Designing a minibinder against a YbhB/YbcL family protein

The target, a YbhB/YbcL family Raf kinase inhibitor-like protein from Eubacteriales: MQEAVNCALQHATGTMEMEVSSRDIVDGEIWPQYGMFGGQIDDDVPTLSFPISIKFAPENTVCYAIKMTDPDSVPLCGYEWFHWTVVNLKESELPENASITMASNMVQGKNDFGKIGYGGPTPPDKPHTYVITVYALDSLVQLENGFTKEQFAEAIEGHILAEASMEGKYSNESGW

The starting binder, 71 residues long: QRFSSEELRNMKKRIRRALKTVERMMEPLEEAEGGSDEDDREEIEERKERLQSIRAMLEAMLELVQELQNQ

A model of the two together, with the target as the first chain:
Amino acid sequence: MQEAVNCALQHATGTMEMEVSSRDIVDGEIWPQYGMFGGQIDDDVPTLSFPISIKFAPENTVCYAIKMTDPDSVPLCGYEWFHWTVVNLKESELPENASITMASNMVQGKNDFGKIGYGGPTPPDKPHTYVITVYALDSLVQLENGFTKEQFAEAIEGHILAEASMEGKYSNESGW
Amino acid sequence: QRFSSEELRNMKKRIRRALKTVERMMEPLEEAEGGSDEDDREEIEERKERLQSIRAMLEAMLELVQELQNQ
Repeated sequence: MQEAVNCALQHATGTMEMEVSSRDIVDGEIWPQYGMFGGQIDDDVPTLSFPISIKFAPENTVCYAIKMTDPDSVPLCGYEWFHWTVVNLKESELPENASITMASNMVQGKNDFGKIGYGGPTPPDKPHTYVITVYALDSLVQLENGFTKEQFAEAIEGHILAEASMEGKYSNESGW
Repeated sequence: QRFSSEELRNMKKRIRRALKTVERMMEPLEEAEGGSDEDDREEIEERKERLQSIRAMLEAMLELVQELQNQ
């Protein structure tokens, strides 16, 4: 009740800030099943995406884009590793495994593992902190499954209504 | 033995997942060597050396697990 009232007031005043969260990123940590300790693996790449919830997007939002990256990969390879890119998503709630189960509801890019869709954390040296960014867009974009990270960045440029991020740590130390 | 057969298999799988990531990170660095200026080459070489050290550690861990499986 009070959350719904607060949401309506924020929309009416135009002062609302979009939020992104996941029920399986707890105390800043991504649960083990979504990365290298998980059981859903394709060619050594974790494929089970964690759930995502988006709240308080601008009223004129047409769709969402998602980017998941690893800034802690920069010292290793010179760039942020792209784990997941999504465009043309209209749903604000993504359940666990949406990268596979909702593939027809969105367009997904090629991640840096060479796979289309979600590729989970496999930090090879130490725990890494992953950044999940959601963009609310004012239009659908013209991309096909397998698009590159450069195509992603170019396609959303000039269309972003709002941006929200969350972080999640994934540790390789607990189960070698 | 302290580890079950299932635990050892799972350890090997996780090490392989990390090794695959290291190999994919190495590929662009090996390609960039031939076309970079001198300052870029130093950074590329430093990153390659760091990744090679990580790979060696992971390979040594894999060998240890395989030895434990043979006991």

The site combines target loops around Met36, Asp43, Phe113, Pro124 and Trp176 with a helical stretch carrying Leu76 and Cys77, and Trp81 on a strand. The binder meets it with helices 1 and 2. All structures here are predictions, and the binding outcomes are computed from their interfaces rather than measured.

Every mutation is in the binder. Each variant is made from, and compared with, the best design so far, called the working design.

What happens with Lys20 to Leu and Met25 to Asn?

Result: Predicted affinity is far lower, and the binder cannot be placed reliably. In helix 1, Lys20 forms a salt bridge with target Asp43, while Met25 rests on target Leu76, Cys77 and Trp81. Leucine removes the charge and asparagine brings a polar group to a hydrophobic patch, so either could be responsible.

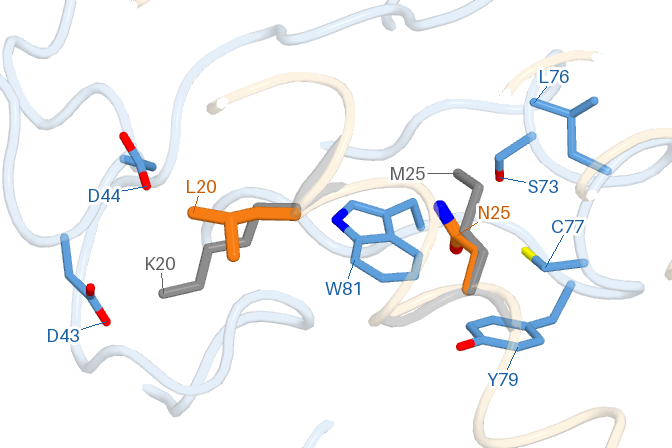
Lys20 to Leu and Met25 to Asn, overlaid on the earlier pose near target Asp43, Leu76 and Trp81, with old side chains gray, new ones orange and target residues blue, as in all close-ups. In every panel, a dashed line is a polar contact in that particular model; the text follows the consensus of the predictions, so the two can differ.

How does Arg17 to Tyr with Met25 to Ser fare?

Result: The pair is predicted to be severely damaging, with no dependable pose. Arg17, in helix 1, hydrogen-bonds to the backbone of target Met36 and Gly38. A rigid ring may fit poorly there, and serine gives up methionine's hydrophobic reach, but the two effects cannot be separated.

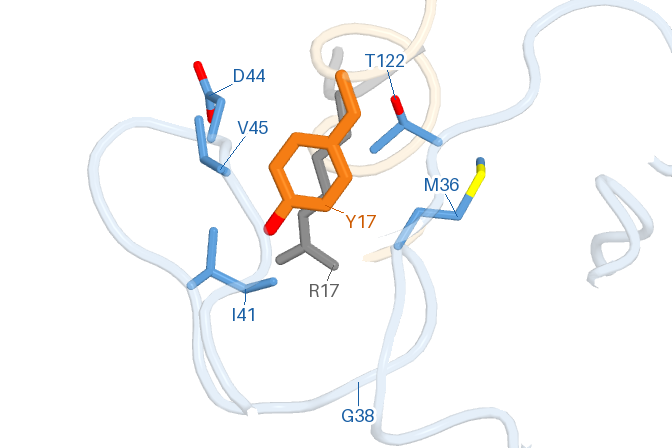
Arg17 to Tyr near target Met36, Gly38, Ile41 and Asp44.

What about Arg14 to Glu with Leu51 to Gln?

Result: These mutations are predicted to be tolerated, although the binder adopts a different pose. Arg14 in helix 1 lies against target Met36, Phe37 and Trp176, whereas Glu14 has no consistent partner. Position 51 in helix 2 leaves target Leu76 and only grazes target Glu173 and Trp176. This says little about either substitution in the original pose, and the starting design stays.

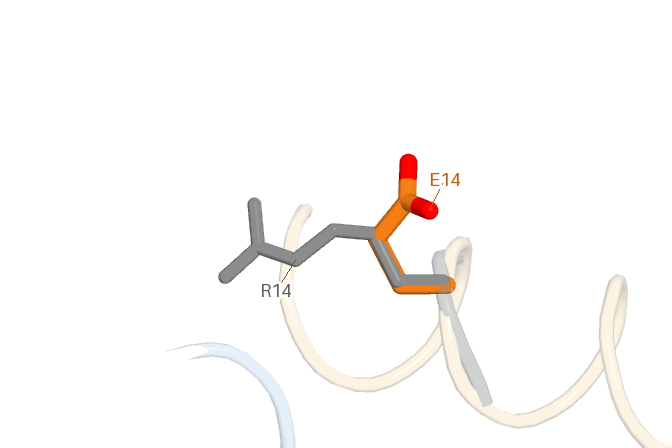
Arg14 to Glu, with the old binder overlaid on the new pose and no target residue close enough to draw.

What follows from Arg17 to Lys and Leu51 to Tyr?

Result: The modelled interface deteriorates sharply, leaving the binder's placement uncertain. Lysine keeps the charge but lacks arginine's branched hydrogen-bonding head, and tyrosine is much bulkier than the leucine that meets target Leu76. Either change might disturb the fit.

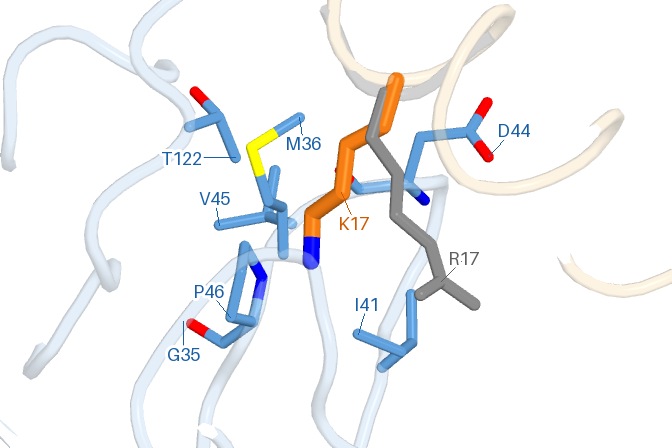
Arg17 to Lys, overlaid on the earlier pose near target Met36, Ile41 and Asp44.

What does Arg17 to Ala do alone?

Result: It is predicted to boost binding greatly. Arginine's contacts with target Met36, Gly38, Ile41 and Asp44 disappear, and Ala17 sits against target Thr122. Elsewhere, binder Arg14 gains a hydrogen bond to the backbone of target Trp176, and binder Arg24 gains one to that of target Asp112. A small, helix-favoring residue probably lets helix 1 settle better than a long one does. This variant becomes the working design.

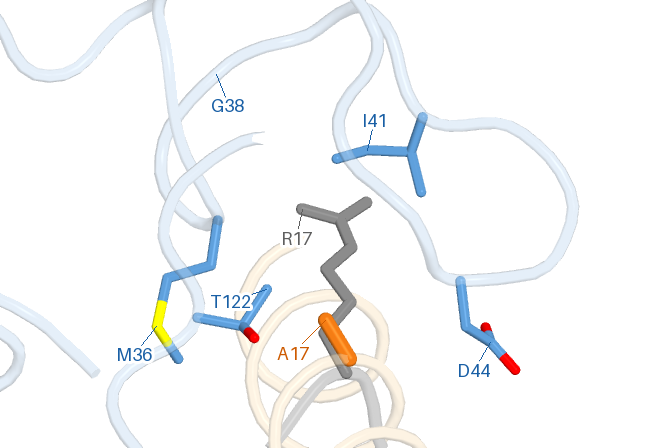
Arg17 to Ala near target Met36, Asp44 and Thr122.

How does the design respond to Leu51 to Phe?

Result: This is computed to be highly unfavorable, and no trustworthy pose emerges. An aromatic ring may be too large for leucine's place beside target Leu76, which would also fit the earlier loss with Tyr51.

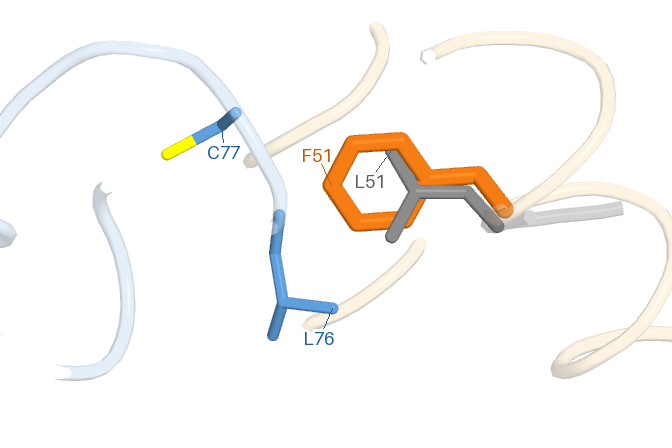
Leu51 to Phe near target Leu76 and Cys77.

What is the effect of Leu29 to Asp?

Result: Predicted affinity is about the same. Leu29 in helix 1 only brushes target Leu76 and Cys77, and aspartate makes no lasting contact, while binder Arg47 picks up target Pro75. The position appears peripheral, and Leu29 stays.

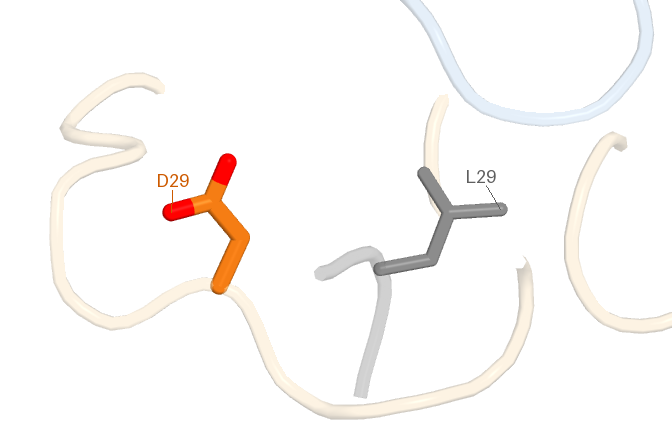
Leu29 to Asp, with the old binder overlaid on the new pose and no target residue near enough to show.

How does Arg24 to Phe turn out?

Result: It is predicted to diminish binding. Phenylalanine keeps this helix 1 position against target Trp81 and Phe113 but cannot make arginine's hydrogen bonds to the backbone of target Asp112 and Phe113. Binder Arg14 also loses its bond to target Trp176. A flexible, positive side chain may suit these rings and backbone carbonyls better than another ring does.

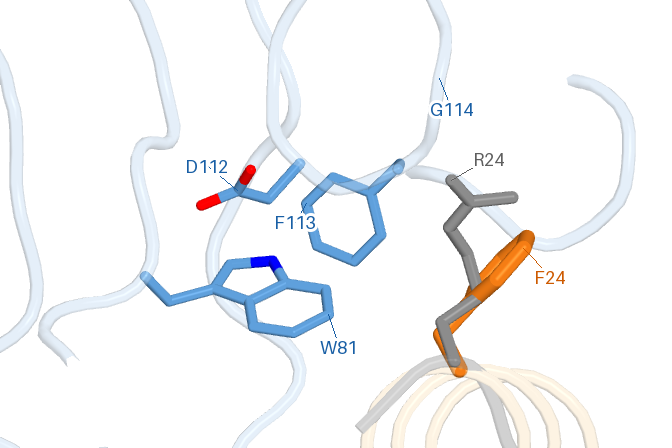
Arg24 to Phe near target Trp81, Asp112 and Phe113.

What comes of Leu51 to Ile?

Result: Predicted affinity is lower. Both residues touch target Leu76, so the contacts do not explain the loss. Isoleucine branches closer to the backbone and may sit less comfortably in helix 2.

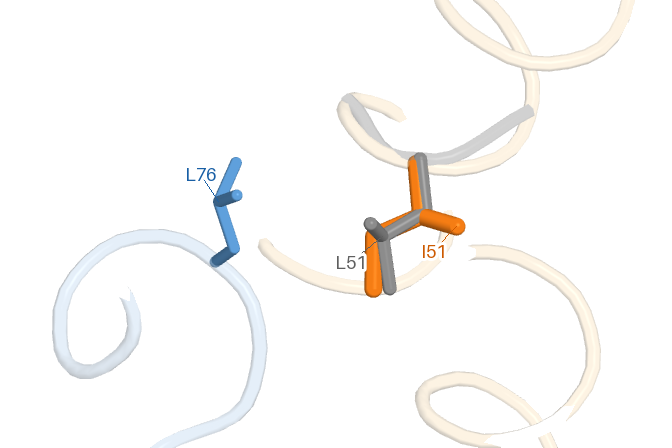
Leu51 to Ile beside target Leu76.

What happens with Ala18 to His and Met57 to Leu?

Result: The pair is predicted to be very damaging, and the binder has no reliable position. Ala18 in helix 1 nestles against target Pro124 and Trp176, where a rigid ring might not fit. Met57 in helix 2 has no regular target partner, making His18 the likelier cause, though this is not isolated.

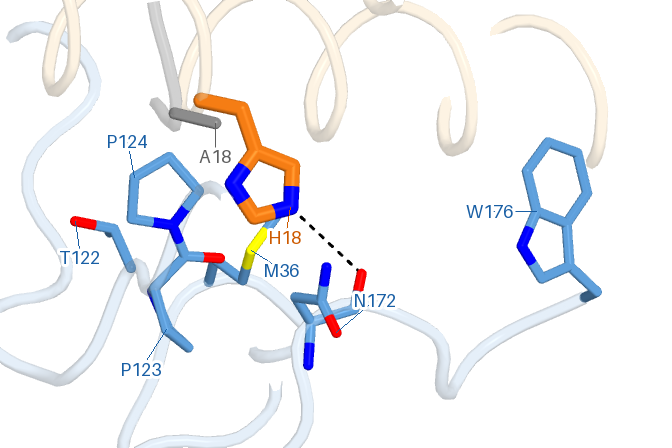
Ala18 to His near target Met36, Pro124 and Trp176.

How do Arg14 to Ala and Ala18 to Gln perform together?

Result: The modelled interface improves. Ala14 still touches target Met36 and Phe37 but gives up arginine's bonds to the backbone of target Gly175 and Trp176. Gln18 keeps contact with target Pro124, reaches target Met36 and hydrogen-bonds to the backbone of target Pro123. Binder positions 14, 18 and 58 all lose contact with target Trp176. Shortening one side chain may make room for the flexible amide a helical turn away, but the credit belongs to the pair. Both mutations join Ala17 in the working design.

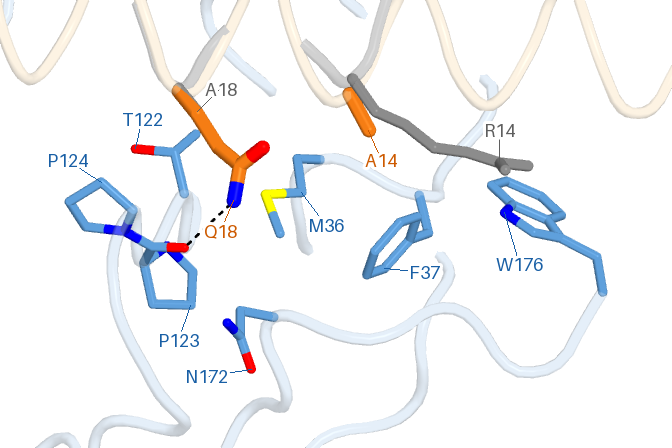
Arg14 to Ala and Ala18 to Gln near target Met36, Phe37, Pro123 and Pro124.

What does Lys13 to Arg do?

Result: It is computed to be neutral. Lys13 in helix 1 only skims target Ile41, while arginine rests against it and hydrogen-bonds to the backbone of target Gly38. Binder Arg50 also gains a salt bridge with target Asp125. These additions bring no clear predicted benefit, so Lys13 stays.

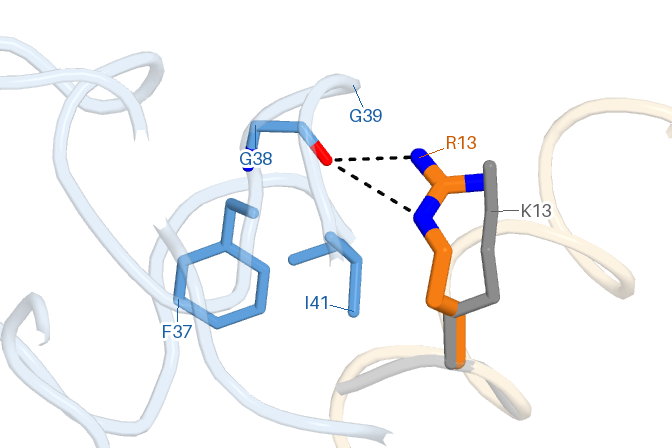
Lys13 to Arg near target Gly38 and Ile41.

What about Asn10 to Met?

Result: Predicted binding hardly changes. Asn10 in helix 1 touches target Trp176, and methionine adds target Phe37. Although methionine suits aromatic neighbors, this edge of the site seems to offer little reward, and the mutation is not kept.

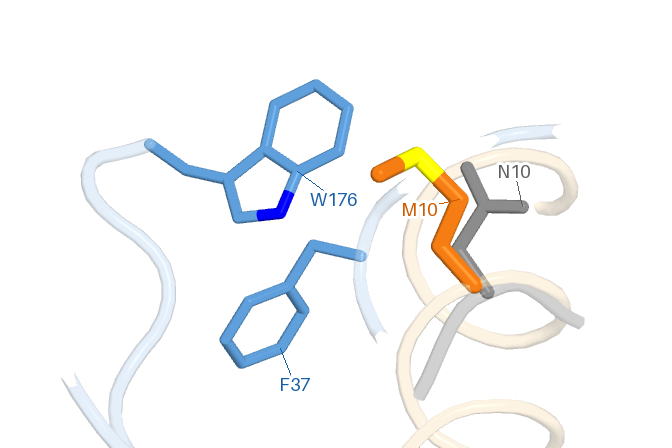
Asn10 to Met near target Phe37 and Trp176.

How does Asn10 to Met fare alongside Pro28 to Val?

Result: The combination is predicted to be tolerated. Met10 touches target Trp176, and Val28 in helix 1 leans on target Tyr79, which proline scarcely reaches. Binder Leu29 gains contact with target Cys77 and binder Arg47 bonds to the backbone of target Val74, but binder Arg24 loses hold of target Phe113. Gains and losses may cancel, and neither mutation is carried forward.

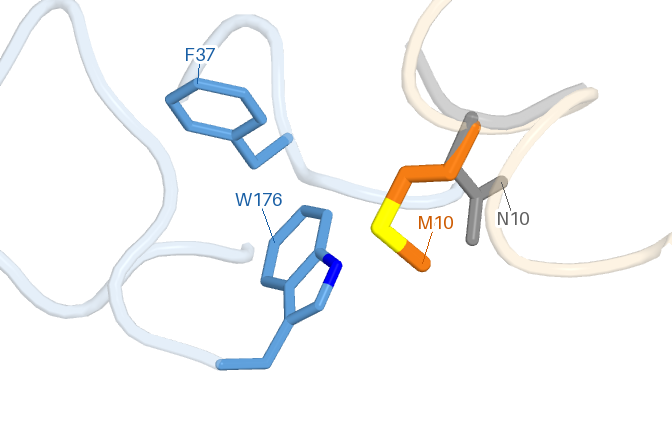
Asn10 to Met, from the double variant, near target Phe37 and Trp176.

What is the effect of Glu63 to Gln?

Result: The modelled interface is essentially unchanged. Neither residue at this helix 2 position consistently reaches the target, which probably explains why removing the charge matters little. Glu63 stays.

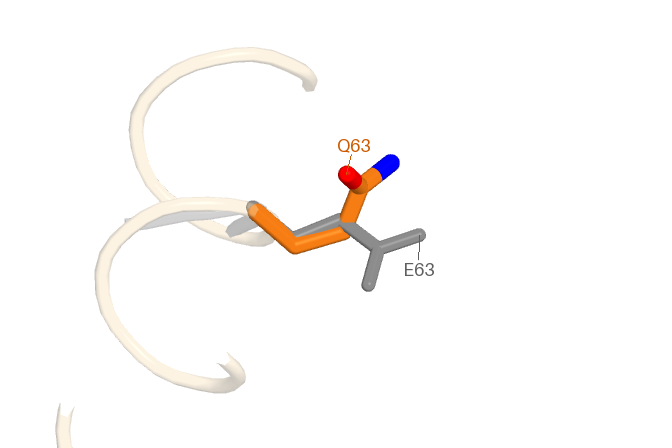
Glu63 to Gln, with no target residue close enough to draw.

How does the design respond to Arg24 to Lys?

Result: Predicted affinity holds about level. Lysine stays against target Trp81 but loses contact with target Phe113 and the hydrogen bonds to the target backbone. Those bonds therefore look dispensable, and the earlier loss with phenylalanine more likely reflects charge or shape. Arg24 remains.

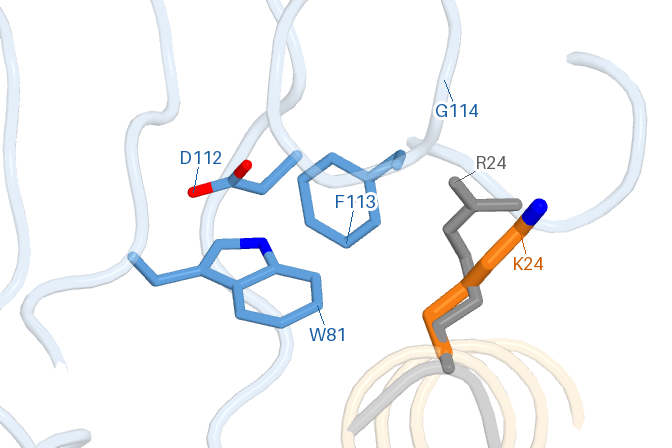
Arg24 to Lys near target Trp81, Asp112 and Phe113.

What follows from Gln18 to Asp and Lys20 to Arg?

Result: The pair is computed to be unfavorable. Asp18 still touches target Met36 and Pro124 but lacks an amide to donate a hydrogen bond to the backbone of target Pro123. Arg20 keeps the salt bridge with target Asp43 and adds a bond to the backbone of target Phe113, yet approaches the like charge of target Lys115. Binder Ala17 also loses contact with target Thr122. The missing bond, the repulsion or both could be responsible.

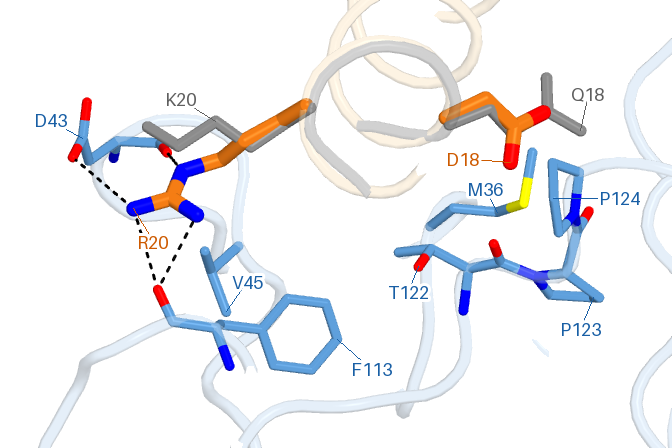
Gln18 to Asp and Lys20 to Arg near target Met36, Asp43, Phe113 and Pro123.

What happens with Leu29 to Asp and Met57 to Ile?

Result: Both together are predicted to be tolerated. Asp29 again gives up a faint touch on target Leu76 and Cys77 as binder Arg47 gains target Pro75. Position 57 has no stable target contact with either side chain, so both positions appear marginal. The working design stays as it is.

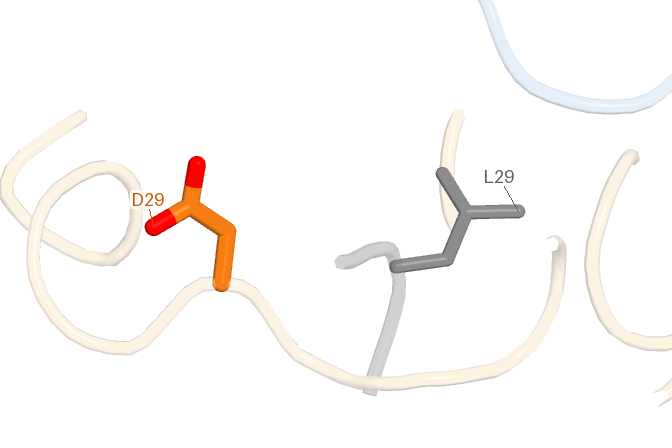
Leu29 to Asp, from the double variant, with the old binder overlaid on the new pose and no target residue close enough to draw.

The best design overall carries Arg14 to Ala, Arg17 to Ala and Ala18 to Gln. Its interface is modelled with confidence, and its predicted binding is far better than that of the start.

Its sequence: QRFSSEELRNMKKAIRAQLKTVERMMEPLEEAEGGSDEDDREEIEERKERLQSIRAMLEAMLELVQELQNQ

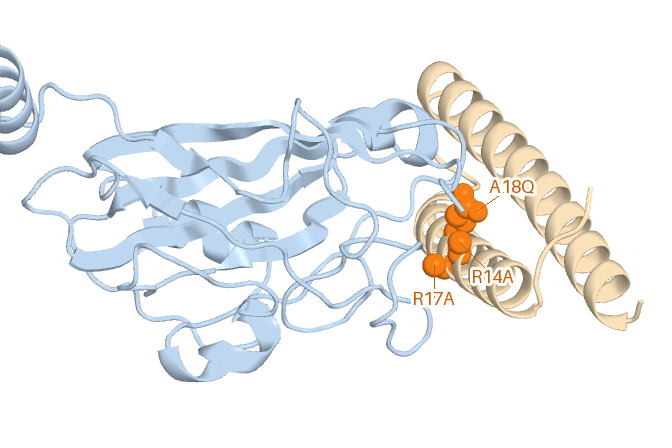
The whole final complex, with the target pale blue, the binder pale orange and the side chains that differ from the start as orange spheres.

The predictions favor a binder whose helix 1 carries most of the interface. The clearest preference is for a small residue at position 17, where alanine meets target Thr122. Ala14 and Gln18 are favored as a pair, with a methyl group against target Met36 and Phe37 and an amide bonding to the backbone of target Pro123. Position 24 suits a flexible, positive side chain beside target Trp81. Lys20, paired with target Asp43, and hydrophobic Met25, against target Leu76, Cys77 and Trp81, look worth keeping, though neither is changed alone.

In helix 2, the predictions favor leucine at position 51 beside target Leu76. Untested binder contacts complete the modelled interface: Glu7 and Met11 meet target Trp176, Thr21 bonds to target Thr122, Val22 and Ile54 meet target Pro124, and Arg47 and Arg50 meet target Leu76.

The predictions argue against phenylalanine at binder positions 24 and 51 and isoleucine at 51. With less certainty, they also disfavor long side chains at 17, histidine or aspartate at 18, and small polar residues at 25. The changes tried at positions 10, 13, 28, 29 and 63, and isoleucine at 57, make little predicted difference, even where they add contacts.